The binder covers a surface of a bacterial thioesterase superfamily protein where a helix, beginning with two glycines, lies beside a strand and neighboring loops. The site offers both hydrophobic side chains and accessible backbone groups.

Target sequence: MKPTHHLDPTLRVKTRPNDANKSGDIFGGWLMSQIDIAGAIAAARRSKGPVVTRSVKELNFLQPLFIYDIASFYTEVIQVGNTSMTVKVEVYAERYKEGETEFDEIKVSDAILVYVAVSKPGEKRLIPKS

Starting 87-residue minibinder: SPAVEALLNFFGVDPSELGSPGYREKARRFFKQNPGALIMYLYLLRKLLSNPEKYGVTPEEVKLLEAEQAFAEEVKAEIQAEAAAQQ

The binder's first helix and adjoining loops meet target Phe61, Gly28 and Gly29, while its third helix runs along the strand. Each design modifies the parent sequence, the best so far. All structures and binding effects are computed, and would need confirming by experiment.

## Design 1

Changing alanine 3 to asparagine, asparagine 34 to histidine, tyrosine 41 to histidine and tyrosine 43 to phenylalanine is predicted to boost binding. Asn3 gains a hydrogen bond to the target's Phe61 backbone, and His34 rests against target Ser33. Phe43, lacking a hydroxyl, loses a bond to the target's Lys57 backbone but still covers the strand. The new contacts may outweigh that loss, and all four substitutions carry forward.

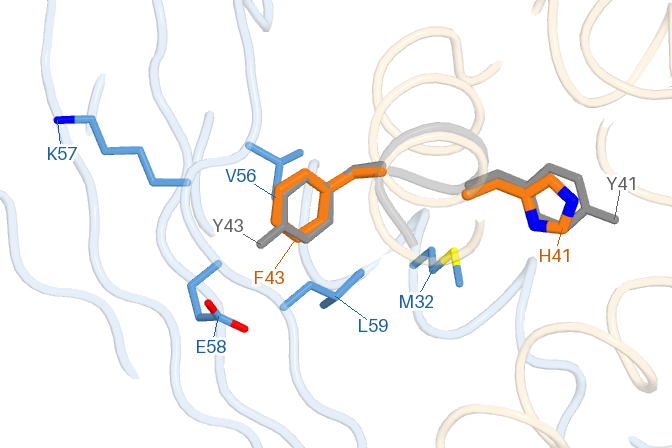
Tyrosine 43 to phenylalanine and tyrosine 41 to histidine (old side chains gray, new orange), with target Met32 and Val56 through Leu59 in blue. Only one of the repeated predictions is pictured each time, with dashes for its possible hydrogen bonds; only those that persist from model to model count as bonds in the text.

## Design 2

With proline 2 to isoleucine, asparagine 3 to alanine, phenylalanine 43 to tyrosine and glutamine 80 to glutamate, a much weaker binder is expected. Tyr43 regains its hydrogen bond, but alanine cannot replace Asn3's bond to target Phe61. Binder Asn9 also loses bonds to target Ile26 and Gly28, suggesting poorer anchoring.

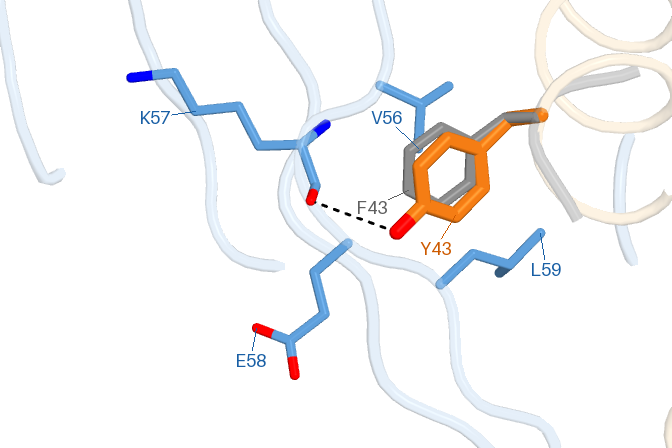
Phenylalanine 43 to tyrosine, beside target Val56 through Leu59.

## Design 3

Together, proline 2 to serine, alanine 6 to glutamine, phenylalanine 10 to isoleucine and phenylalanine 11 to leucine are predicted to diminish binding greatly. Ser2 gives up proline's packing on target Phe61 through Gln63. Ile10 loses the backbone bond to target Gly29, perhaps because a branched side chain fits poorly against the glycines.

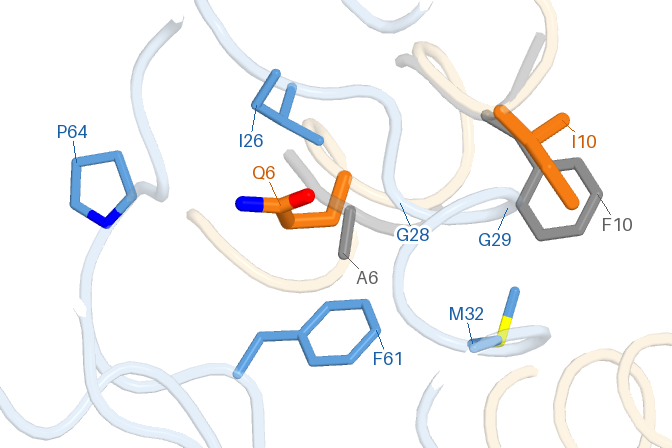
Phenylalanine 10 to isoleucine and alanine 6 to glutamine, near target Gly29, Met32 and Phe61.

## Design 4

Changing asparagine 3 to arginine, asparagine 9 to aspartate, glycine 12 to glutamine and phenylalanine 30 to leucine is expected to give a far weaker binder. Asp9, without an amide donor, abandons the bonds to target Asn21, Ile26 and Gly28, and Arg3 loses the bond to target Phe61. Gln12 reaches target Asn21 and Ile26, apparently without compensating.

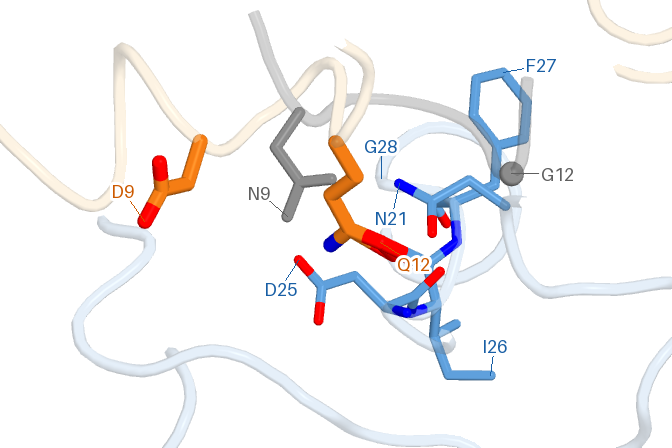
Glycine 12 to glutamine and asparagine 9 to aspartate, near target Asn21 and Ile26, with the old binder overlaid on the new pose.

## Design 5

Asparagine 3 to leucine, phenylalanine 11 to methionine, glycine 36 to tyrosine and phenylalanine 43 to tyrosine are predicted to diminish binding sharply. The binder cannot be placed reliably, so contacts offer no explanation.

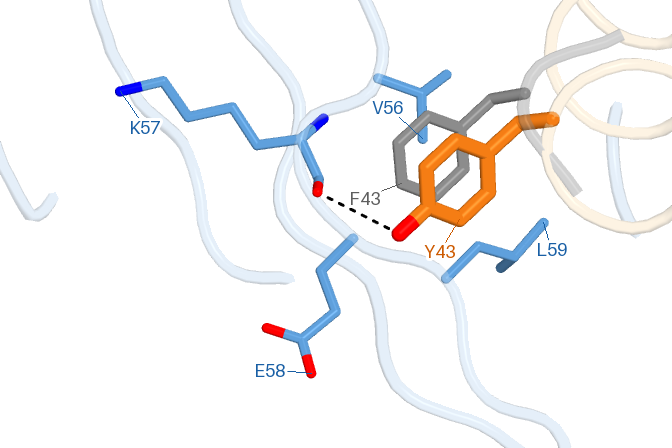
Phenylalanine 43 to tyrosine, with target Val56 through Leu59.

## Design 6

Combining alanine 6 to valine, isoleucine 39 to threonine, leucine 44 to asparagine and lysine 47 to tyrosine is expected to make a much weaker binder. Val6 and Thr39 retain packing, but polar Asn44 loses leucine's fit against target Leu59 and Phe61. Tyr47 forfeits lysine's salt bridge to target Glu58 and hydrogen bonds to target Leu59 and Asn60, probably loosening the hold on the strand.

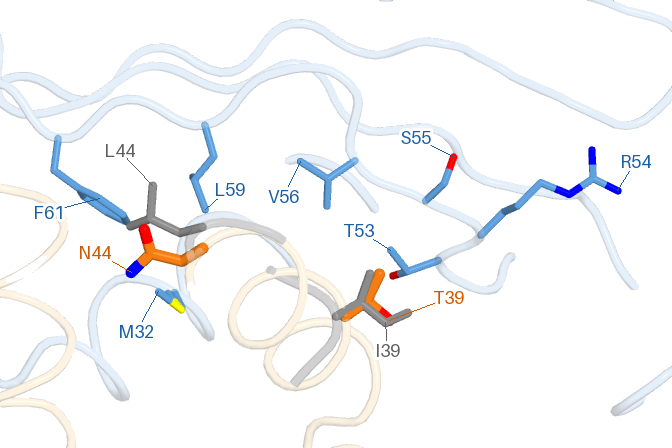
Isoleucine 39 to threonine and leucine 44 to asparagine, near target Thr53, Ser55, Leu59 and Phe61.

## Design 7

Proline 2 to glutamate, asparagine 3 to tyrosine, alanine 37 to tyrosine and phenylalanine 43 to leucine are predicted to diminish binding greatly. No dependable structure emerges. Ala37 sits against target Met32 in the parent sequence, so crowding by tyrosine is one possibility.

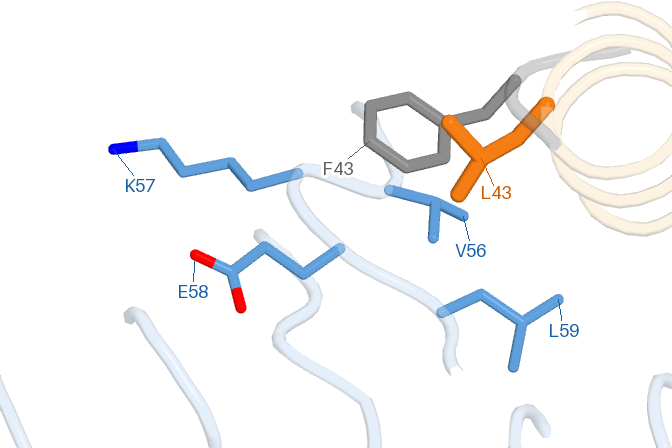
Phenylalanine 43 to leucine, beside target Val56 through Leu59.

## Design 8

With asparagine 9 to threonine, phenylalanine 10 to tryptophan, alanine 37 to tyrosine and leucine 44 to lysine, a far weaker binder is expected. Its placement is uncertain, though Lys44 would bring charge to a hydrophobic patch, and both residues bonding to the target's glycines change.

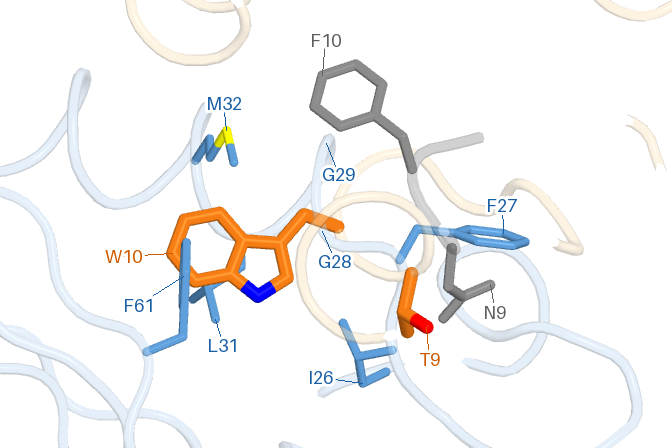
Phenylalanine 10 to tryptophan and asparagine 9 to threonine, overlaid on the parent's pose near target Gly28, Gly29 and Met32.

## Design 9

Changing alanine 6 to serine, phenylalanine 30 to leucine, alanine 37 to phenylalanine and lysine 47 to arginine is predicted to diminish binding severely. Ser6 bonds to the target's glycines, and Phe37 shifts from target Met32 to Ser33, Asp36 and Ile37. Losses apparently dominate: Leu30 disengages, Arg47 keeps only the bond to target Leu59, and Asn3 releases target Phe61.

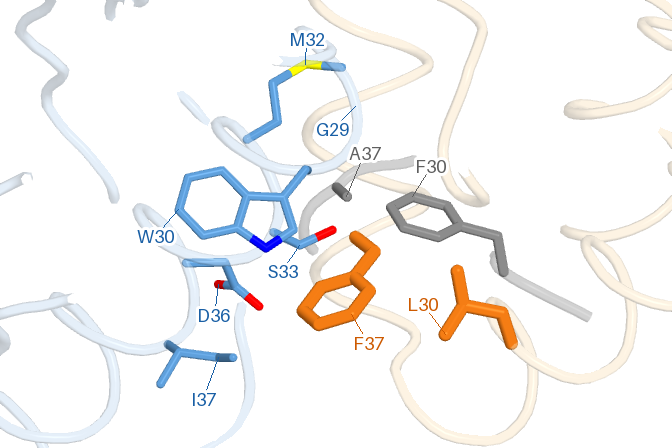
Alanine 37 to phenylalanine and phenylalanine 30 to leucine, near target Met32, Ser33, Asp36 and Ile37.

## Design 10

Phenylalanine 10 to asparagine, phenylalanine 11 to glutamine, phenylalanine 30 to leucine and lysine 47 to glutamine are expected to yield a much weaker binder. Small, polar Asn10 loses the ring's packing on target Gly28, Gly29 and Met32, while Gln47 only grazes target Leu59. Both helix and strand thus lose contacts.

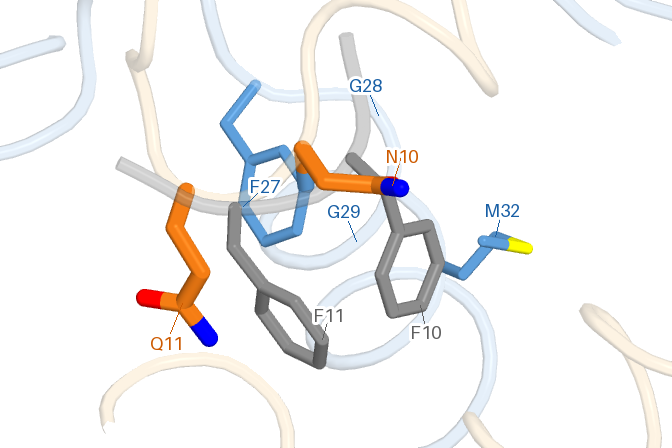
Phenylalanine 10 to asparagine and phenylalanine 11 to glutamine, near target Phe27, Gly29 and Met32.

## Design 11

Together, proline 2 to methionine, glycine 36 to tyrosine, isoleucine 39 to leucine and lysine 47 to histidine are predicted to diminish binding greatly. As in design 5, which shares Tyr36, the modelled complex is unreliable. Space near target Asp36 and Thr53 may be too tight for a ring.

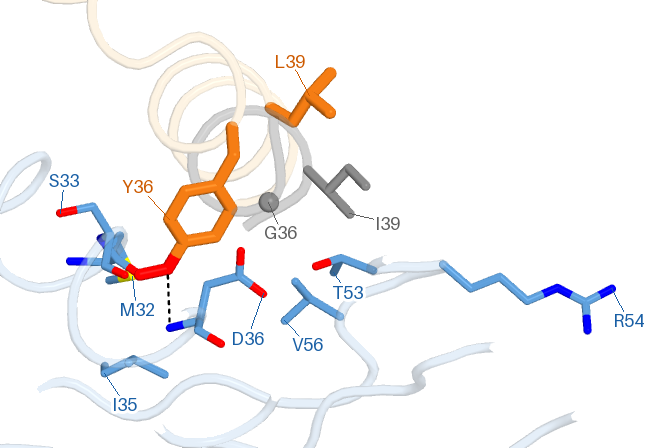
Glycine 36 to tyrosine and isoleucine 39 to leucine, near target Asp36 and Thr53.

## Design 12

Proline 2 to isoleucine, asparagine 3 to aspartate, phenylalanine 11 to leucine and histidine 34 to tyrosine leave predicted binding essentially unchanged, and are not kept. Ile2 and Tyr34 preserve packing, and Asp3 still bonds to the target's Phe61 backbone. Lys47 loses its salt bridge to target Glu58, suggesting that this pairing is dispensable.

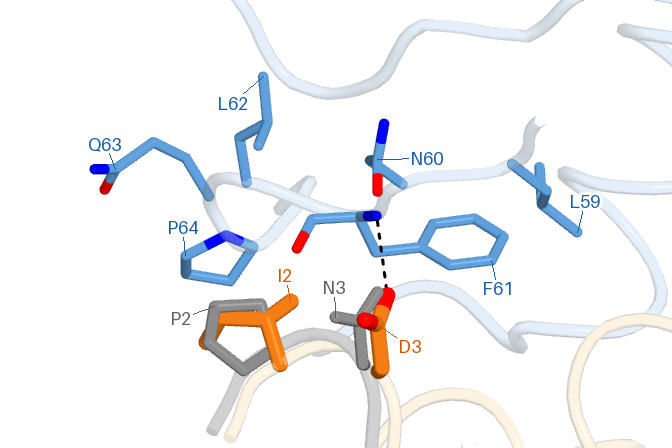
Proline 2 to isoleucine and asparagine 3 to aspartate, beside target Phe61 through Gln63.

## Design 13

With asparagine 3 to glutamine, leucine 7 to valine, phenylalanine 10 to leucine and alanine 37 to methionine, a much weaker binder is expected. The longer Gln3 touches target Phe61 without hydrogen bonding, and Leu10 loses packing on target Gly28 and Met32. Met37's broader contact with the target helix seems insufficient compensation.

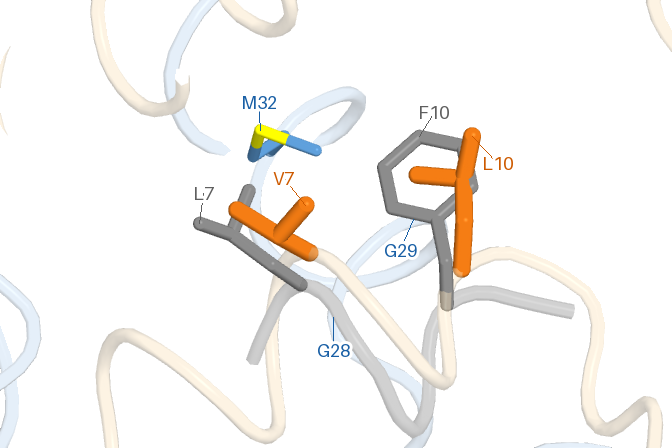
Phenylalanine 10 to leucine and leucine 7 to valine, near target Gly28, Gly29 and Met32.

## Design 14

Asparagine 9 to glutamine, phenylalanine 30 to alanine, isoleucine 39 to arginine and lysine 47 to glutamate are predicted to diminish binding sharply. Glu47 might repel target Glu58, but without a trustworthy structure the cause remains open.

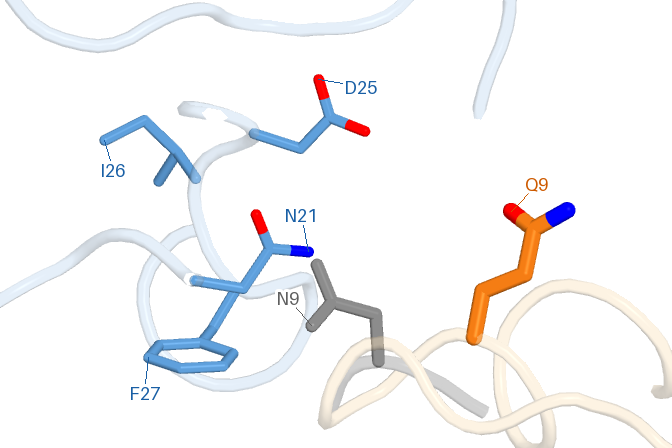
Asparagine 9 to glutamine, near target Asn21, Ile26 and Phe27.

## Design 15

Combining alanine 6 to asparagine, phenylalanine 10 to leucine, alanine 37 to serine and leucine 44 to methionine is expected to give a weaker binder. Met44 preserves hydrophobic packing, and Ser37 bonds to the target's Ser33 backbone. As in design 13, however, Leu10 covers less helix and Asn9 loses bonds to target Asn21 and Ile26, hinting that Phe10 helps position its neighbor.

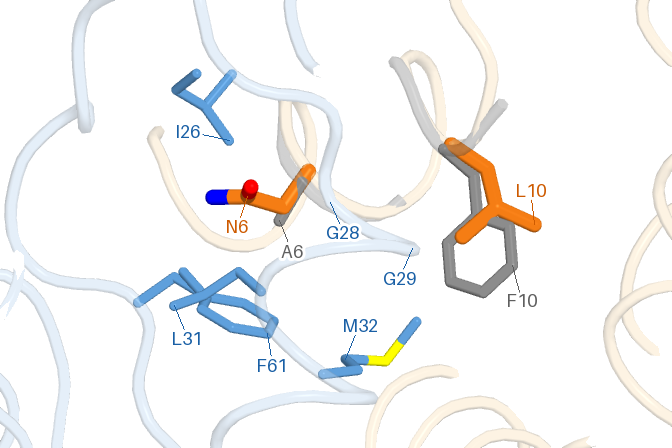
Phenylalanine 10 to leucine and alanine 6 to asparagine, near target Gly28, Met32 and Phe61.

## Design 16

Changing alanine 6 to glycine, leucine 7 to threonine, isoleucine 39 to leucine and histidine 41 to phenylalanine is predicted to diminish binding. Phe41 gains packing on target Met32, but Gly6 lacks the methyl that met target Phe61, and Leu39 loses target Ser55. Glycine may also destabilize the binder's first helix.

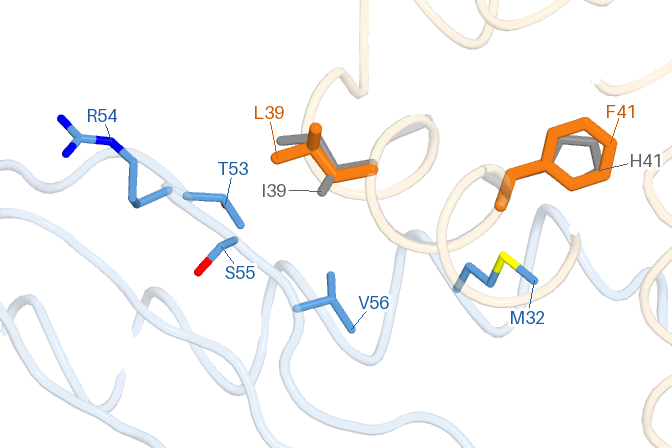
Isoleucine 39 to leucine and histidine 41 to phenylalanine, near target Met32, Thr53 and Ser55.

## Design 17

With proline 2 to asparagine, alanine 6 to threonine, lysine 26 to methionine and glutamate 66 to lysine, a stronger binder is expected. Asn2 and Asn3 both gain backbone-to-backbone bonds with target Phe61, against which Thr6 still packs. Replacing proline frees a backbone NH, which may permit this pairing. Met26 and Lys66 make no lasting target contact, though indirect effects are possible. All four enter the parent sequence.

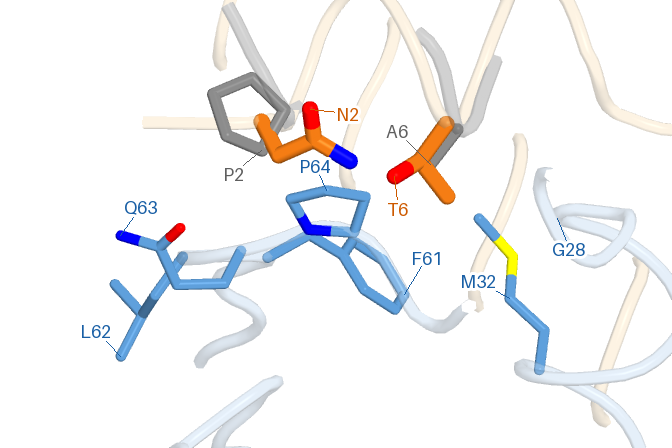
Proline 2 to asparagine and alanine 6 to threonine, beside target Phe61 through Pro64.

## Design 18

Asparagine 3 to glutamate, phenylalanine 11 to leucine, leucine 38 to methionine and methionine 40 to isoleucine are predicted to leave binding about the same. Glu3 keeps a bond to the target's Phe61 backbone, Ile40 fills much the same hydrophobic patch as methionine, and Met38 stays off the interface. The parent sequence is retained.

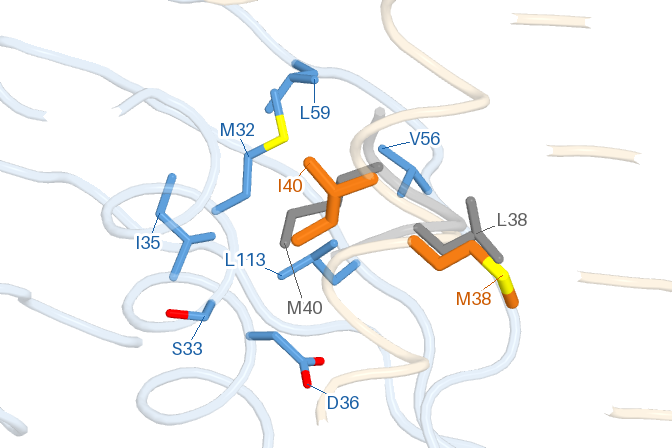
Methionine 40 to isoleucine and leucine 38 to methionine, with target Met32, Ile35, Leu59 and Leu113.

## What the predictions favor

Design 17 is the best overall and is expected to be a far stronger binder than the starting sequence. It carries the substitutions of designs 1 and 17, and its interface is modelled with confidence.

Final sequence: SNNVETLLNFFGVDPSELGSPGYREMARRFFKQHPGALIMHLFLLRKLLSNPEKYGVTPEEVKLLKAEQAFAEEVKAEIQAEAAAQQ

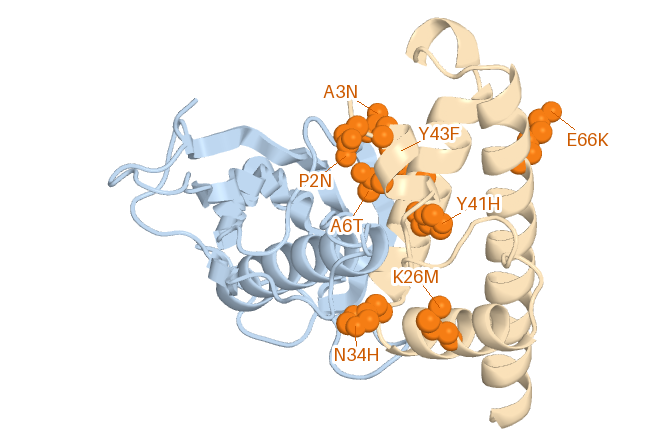
The final complex, with the target pale blue, the binder pale orange and side chains that differ from the start as orange spheres.

Because substitutions come in groups, individual preferences are inferences. At target Phe61, the predictions favor backbone pairing by binder residues 2 and 3, a hydrogen bond acceptor at position 3 (asparagine, aspartate or glutamate), and compact alanine or threonine at position 6. Around the target's glycines, they favor the amide of Asn9 and the flat ring of Phe10, supported by Phe30.

Along the target's strand and adjacent helix, they favor hydrophobic binder residues Ile39, Met40 or Ile40, Phe43 and Leu44, followed by Lys47, whose hydrogen bonds appear more important than its salt bridge. They disfavor designs with bulk at binder positions 36 or 37, polarity at 44, or replacements for Asn9, Phe10 or Lys47, even when new contacts form elsewhere.